Our target was a RES domain-containing protein from Bacteroidota.

Target sequence: MRIFRIALTEYCDTSGEGARVYGGRWNLRRLPALYGSGSVASCLLERLTIDSELFSSERYVFYSVMEFTVPDQLVVVPPISELPLDWDAIPPQRASQEFGTRMLSSGMLCFGVPSVVDPTSMNYVINPLSKDFPLLTYRVFPLELDKRILR

Starting minibinder: QRRAEREEAYRRYRAARRRLLAELGETIAARFGGDSVSPEDVADVLLLLENMRGGPDLVFEAILTDTPAARERLQRFLLENGDRILELLRDRQ

Predicted complex (target, then binder):
Amino acid sequence: MRIFRIALTEYCDTSGEGARVYGGRWNLRRLPALYGSGSVASCLLERLTIDSELFSSERYVFYSVMEFTVPDQLVVVPPISELPLDWDAIPPQRASQEFGTRMLSSGMLCFGVPSVVDPTSMNYVINPLSKDFPLLTYRVFPLELDKRILR
Amino acid sequence: QRRAEREEAYRRYRAARRRLLAELGETIAARFGGDSVSPEDVADVLLLLENMRGGPDLVFEAILTDTPAARERLQRFLLENGDRILELLRDRQ
Repeated sequence: MRIFRIALTEYCDTSGEGARVYGGRWNLRRLPALYGSGSVASCLLERLTIDSELFSSERYVFYSVMEFTVPDQLVVVPPISELPLDWDAIPPQRASQEFGTRMLSSGMLCFGVPSVVDPTSMNYVINPLSKDFPLLTYRVFPLELDKRILR
Repeated sequence: QRRAEREEAYRRYRAARRRLLAELGETIAARFGGDSVSPEDVADVLLLLENMRGGPDLVFEAILTDTPAARERLQRFLLENGDRILELLRDRQ
């Protein structure tokens, strides 16, 4: 399956350092993780919650796309009934962070979770510390946007 | 030509970012670190700021305009988030 992540170009590596430094909805600080979505369009919508000027002709040029290829059988998608009741809170709460930290600490390569930003789509959390990580391949390329979208 | 323009934008961005990291390091050491703040600590603080809502605007403004006023706004944002900065610095101990 293909999973996409956008980030500022100097952060487009597999270290998961951002999530380790500041945490995420599905991880506590001190644990690396790579957050992605099923499409570049979903990634753009997610990033807009942080960088409102993303579609500026002077901003998007500093972003790159990471495209991951992950073996389908190594992606775990828990049923929504197994998620903490407040998993979709803004800001993220400890229960979802602990849930995702347990998933990563178990050594799984990747798990899928619903998007809060777009409930019709899935986000994915990739574990750079999984023993199965060498089965993942990826490439990095500059973010390109249709000129009609740019402001 | 578009590829060449993008590469030049990156070059200017990286040079300005390096200068920002040096200045940010002085601010962090003075207000939070006291004894020593490593280049890695400063980079982690910048990474945190770039991933907070509104942080990218302040960081890019400081980098791309390179003015005292833009840097003061970024410093104010950093200080307003001082508890998170302190947590980050403690994590590296």

Every structure and binding effect here was inferred by computation, not observed in an experiment.

We began with L88V, which was predicted to make the binder superior to the starting design. In the binder's fourth helix, leucine and the smaller valine both rested against target V21. Elsewhere, binder R53 lost a hydrogen bond to the backbone of target T49, so the contacts offered no clear reason for the gain. This mutant became our baseline, the design to beat.

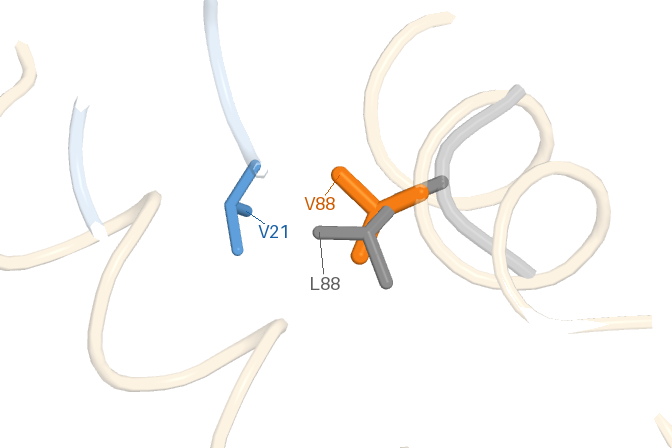
L88V beside target V21, with the old side chain gray, the new one orange and target residues blue. The close-ups each come from a single predicted structure, whose polar contacts are dashed; some don't hold up in repeat predictions, and the text doesn't count them.

Given R53F/R92H, the binder was predicted to bind worse. Loop position 53 only grazed target T49 and I50 with either side chain. Binder R92, however, had formed a salt bridge with target E17, which the shorter, mostly uncharged histidine lost. Hydrogen bonds from binder N51 and G54 also disappeared, and we could not separate the two replacements' effects.

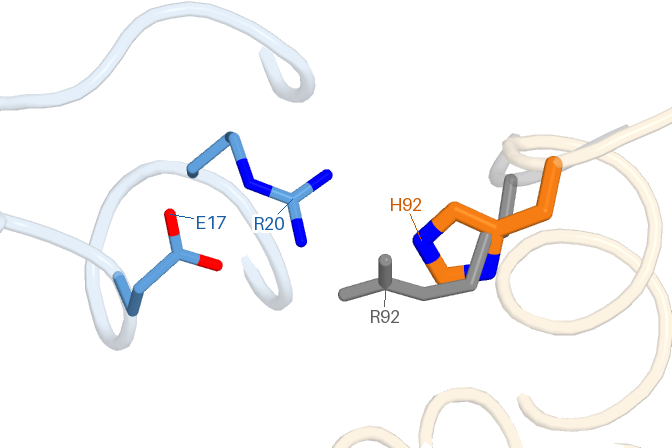
R92H with target E17 and R20.

For Q1M/P56S, the computed call was that binding went up. The binder's terminal glutamine had no lasting contact, whereas methionine lay against target V61 and made a backbone hydrogen bond to Y60. In the third helix, S56 kept proline's contact with target I50 but not D51, and nearby binder G54 lost its backbone bond to I50. The new terminal foothold may have helped, though neither replacement was tried alone. Both joined L88V in the baseline.

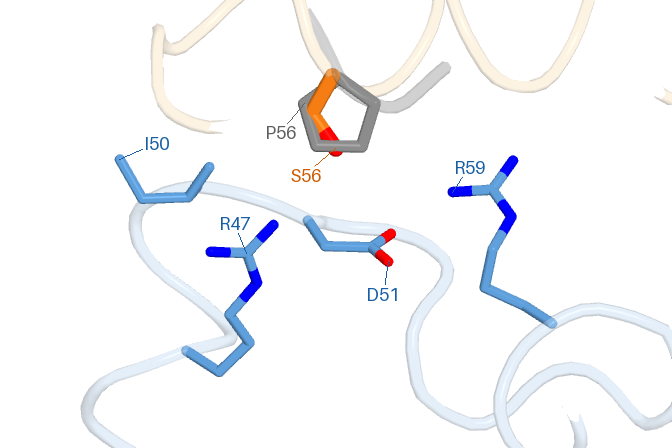
P56S among target R47, I50, D51 and R59.

The D44P/E50L mutant, set against that baseline, was modelled as a weaker binder. Both positions lay in the binder's second helix. Proline, which can distort a helix, gave up D44's salt bridge with target R20 and most of its contact with V21. Leucine still met target L8 and Y11 but could not reproduce E50's hydrogen bond to Y11. Either loss might have mattered.

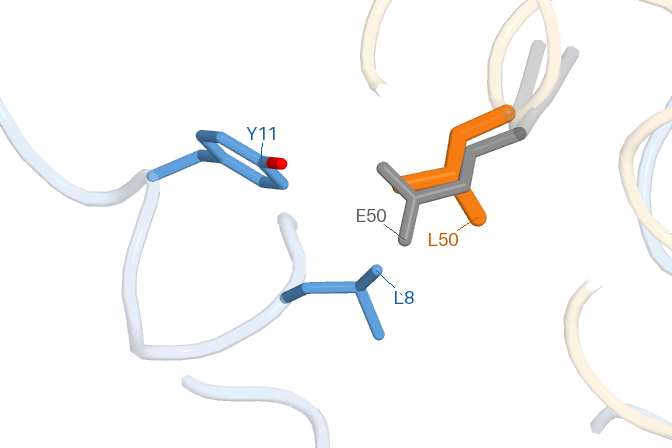
E50L next to target L8 and Y11.

L47M was predicted to be neutral for binding. In the same helix, methionine touched the same target residues as leucine: Y11, E17, G18, V21 and Y22. One flexible hydrophobic side chain apparently served as well as the other, and we kept leucine.

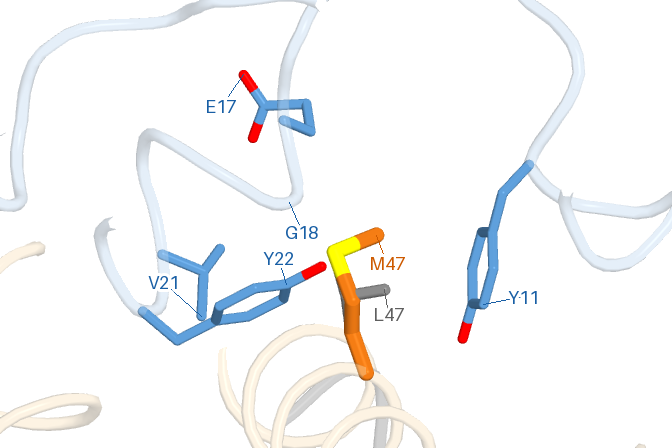
L47M amid target Y11, E17, G18, V21 and Y22.

When we examined binding for R6Q/E50L, the computed result was a large loss relative to the baseline. The mutant could not be placed reliably on the target, leaving only the old contacts to guide us. From the binder's first helix, R6 had hydrogen-bonded to the backbones of target V61, Y63 and L143, leaned on V61 and P142, and paired with E144. Short, neutral glutamine probably could not sustain that network, although E50L may have shared the blame.

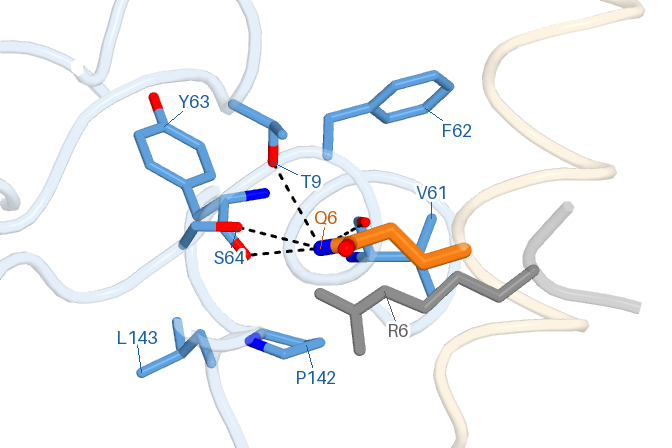
R6Q near target V61, Y63, P142 and L143.

In terms of predicted binding, L47M/N51H left the binder on par with the baseline. Binder M47 kept its neighbors except target Y22. Histidine, in the same helix, still touched Y22 but lost asparagine's hydrogen bonds to target Y22 and R47. Those bonds therefore seemed dispensable, at least in this pairing.

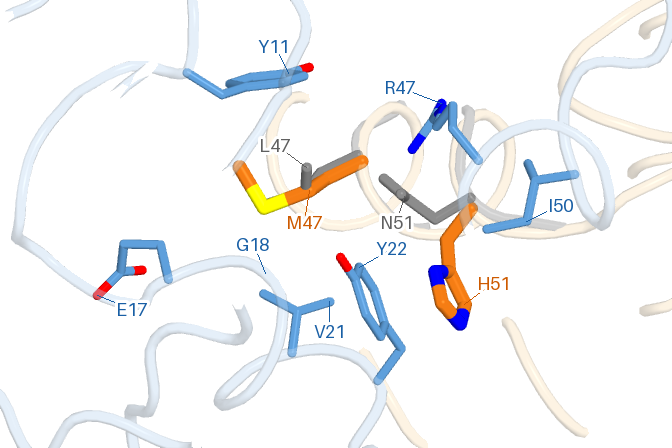
L47M/N51H with target Y11, E17, G18, V21, Y22 and R47.

With A9L/L47M, the binder was expected to bind no differently. Leucine in the first helix met target F62, as alanine had, and methionine preserved position 47's contacts. Binder L48 also picked up target Y22, without evident benefit.

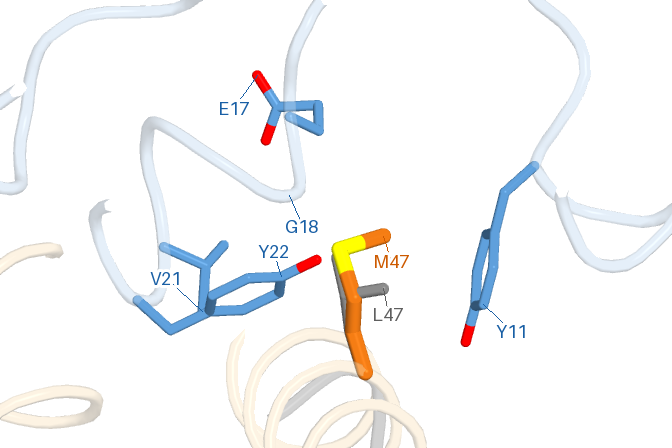
L47M surrounded by target Y11, E17, G18, V21 and Y22.

The call for L78V was that predicted binding stayed flat. Neither side chain at this spot in the binder's fourth helix had a persistent target contact, so shortening it plausibly left the interface alone.

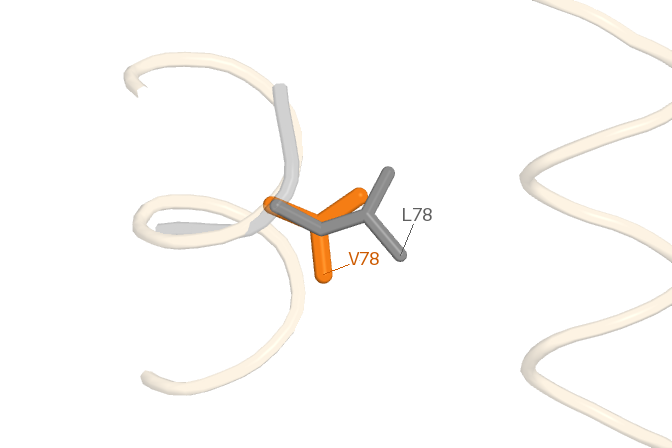
L78V, with no target residue near enough to draw.

The A9L mutant, on its own, was modelled as equivalent to the baseline. Once again, the binder's larger side chain met only target F62. There seemed to be room for extra bulk but no reward for it.

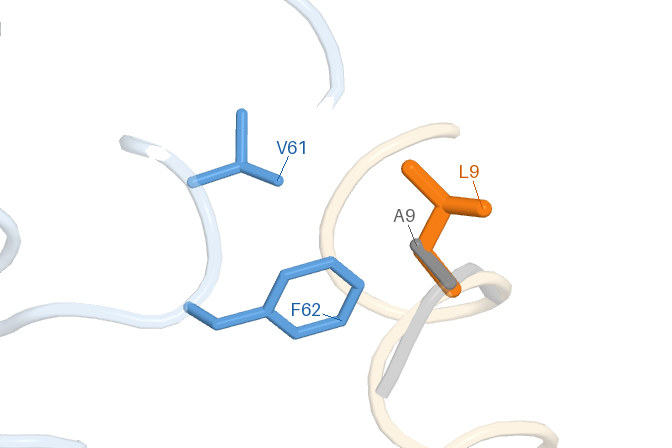
A9L alongside target V61 and F62.

Y10V came out as neutral for predicted binding. In the binder's first helix, valine gave up tyrosine's contact with target T9 while holding on to F62. A small hydrophobic group was apparently enough here.

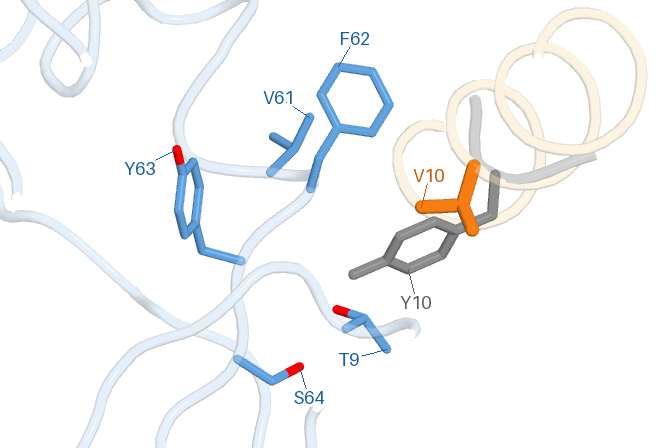
Y10V near target T9, V61, F62 and Y63.

For V37I/L86R, our computed result was parity with the baseline. Binder position 37 sat in a loop and 86 in the fourth helix. Neither engaged the target consistently before or after, which may explain why even a new charge made little difference.

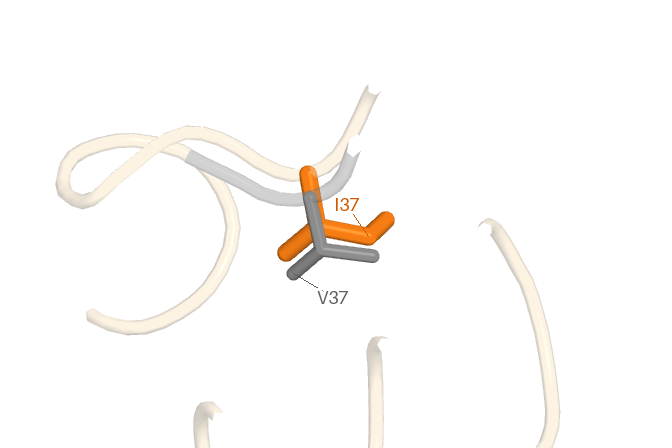
V37I, with no target residue within drawing range.

Y13I was expected to make the binder far inferior to the baseline. Isoleucine in the first helix still touched target F62, but binder R6 lost its hydrogen bond to the backbone of target Y63, and binder E50 came near the like-charged target E10. Perhaps the broad aromatic ring had seated the helix in a way that branched isoleucine could not. The contacts only partly explained so large a drop.

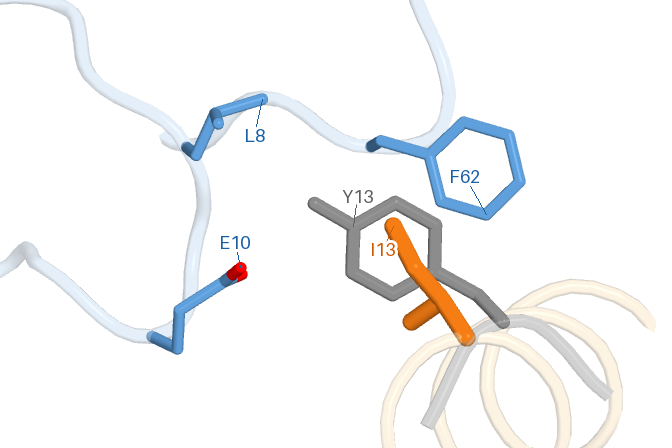
Y13I with target L8, E10 and F62.

If given N51F, the binder was predicted to bind worse. Phenylalanine lay against target G18 and Y22, without asparagine's hydrogen bonds. Histidine had shed those bonds at no apparent cost, so bulk seemed the likelier problem. In keeping with that, neighboring binder E50 lost both its contact with target L8 and its backbone bond to target R47.

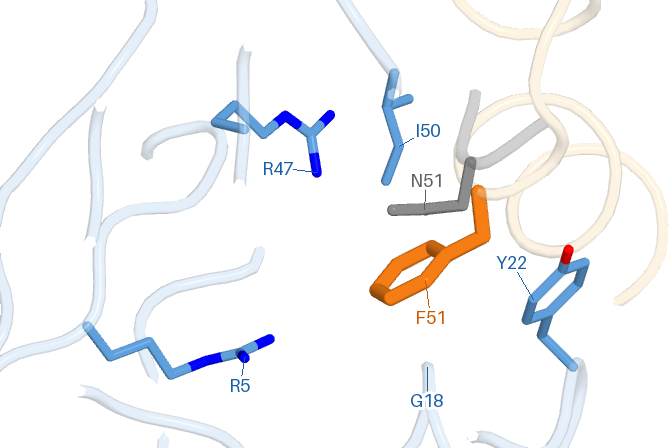
N51F among target R5, G18, Y22, R47 and I50.

For N51K/R84V, the modelled call was that binding went down. Like phenylalanine, lysine reached target G18, and binder E50's backbone bond to target R47 disappeared. It also brought positive charge near target R5 and R47. In the binder's fourth helix, R84 had only brushed target Y22, and valine made no lasting contact. Crowding and repulsion at position 51 were plausible causes, though not isolated.

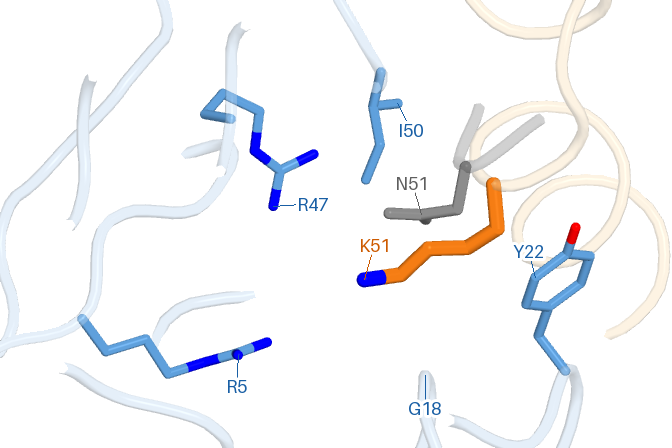
N51K among target R5, G18, Y22, R47 and I50.

The L47Y/L64M mutant was computed to be a weaker binder than the baseline. Tyrosine kept target Y11, G18 and V21 but lost E17 and Y22, while binder N51 now bonded to Y22 through the backbone. In the third helix, M64 met target F62 just as leucine had. The rigid ring at 47 may have fitted poorly, but we could not rule out L64M.

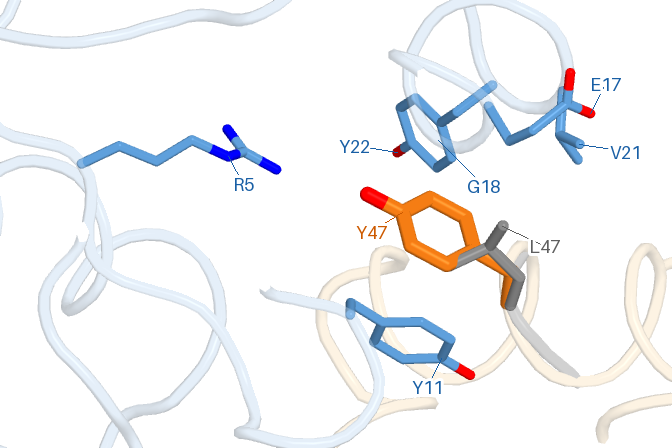
L47Y with target Y11, E17, G18, V21 and Y22.

Our best design overall was thus Q1M/P56S/L88V, predicted to bind far better than the start, with a confidently modelled interface.

Final sequence: MRRAEREEAYRRYRAARRRLLAELGETIAARFGGDSVSPEDVADVLLLLENMRGGSDLVFEAILTDTPAARERLQRFLLENGDRILEVLRDRQ

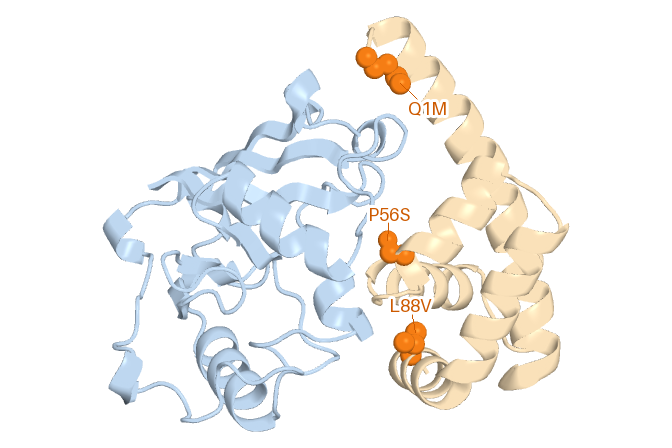
The final complex, with the target pale blue, the binder pale orange and side chains that differ from the start as orange spheres.

So what did this target want? The predictions favored hydrophobic cover for target F62, supplied by binder positions 9, 10, 13, 60 and 64. Tyrosine was strongly preferred to isoleucine at 13, while 9 and 10 tolerated changes in size. They favored leucine or methionine at 47, against target Y11, V21 and Y22, and a compact polar residue at 51, asparagine or histidine. Valine at 88, beside target V21, was preferred, as was the pairing of M1 with S56.

Less certainly, because these positions changed only in pairs, the predictions favored keeping binder R6 for the target's backbone and E144, D44 for target R20, E50 for target Y11, and R92 for target E17. They argued against removing those charges, giving up the ring at 13, or putting large or positive side chains at 51 and, tentatively, tyrosine at 47. The replacements we tried away from the interface brought no predicted gain.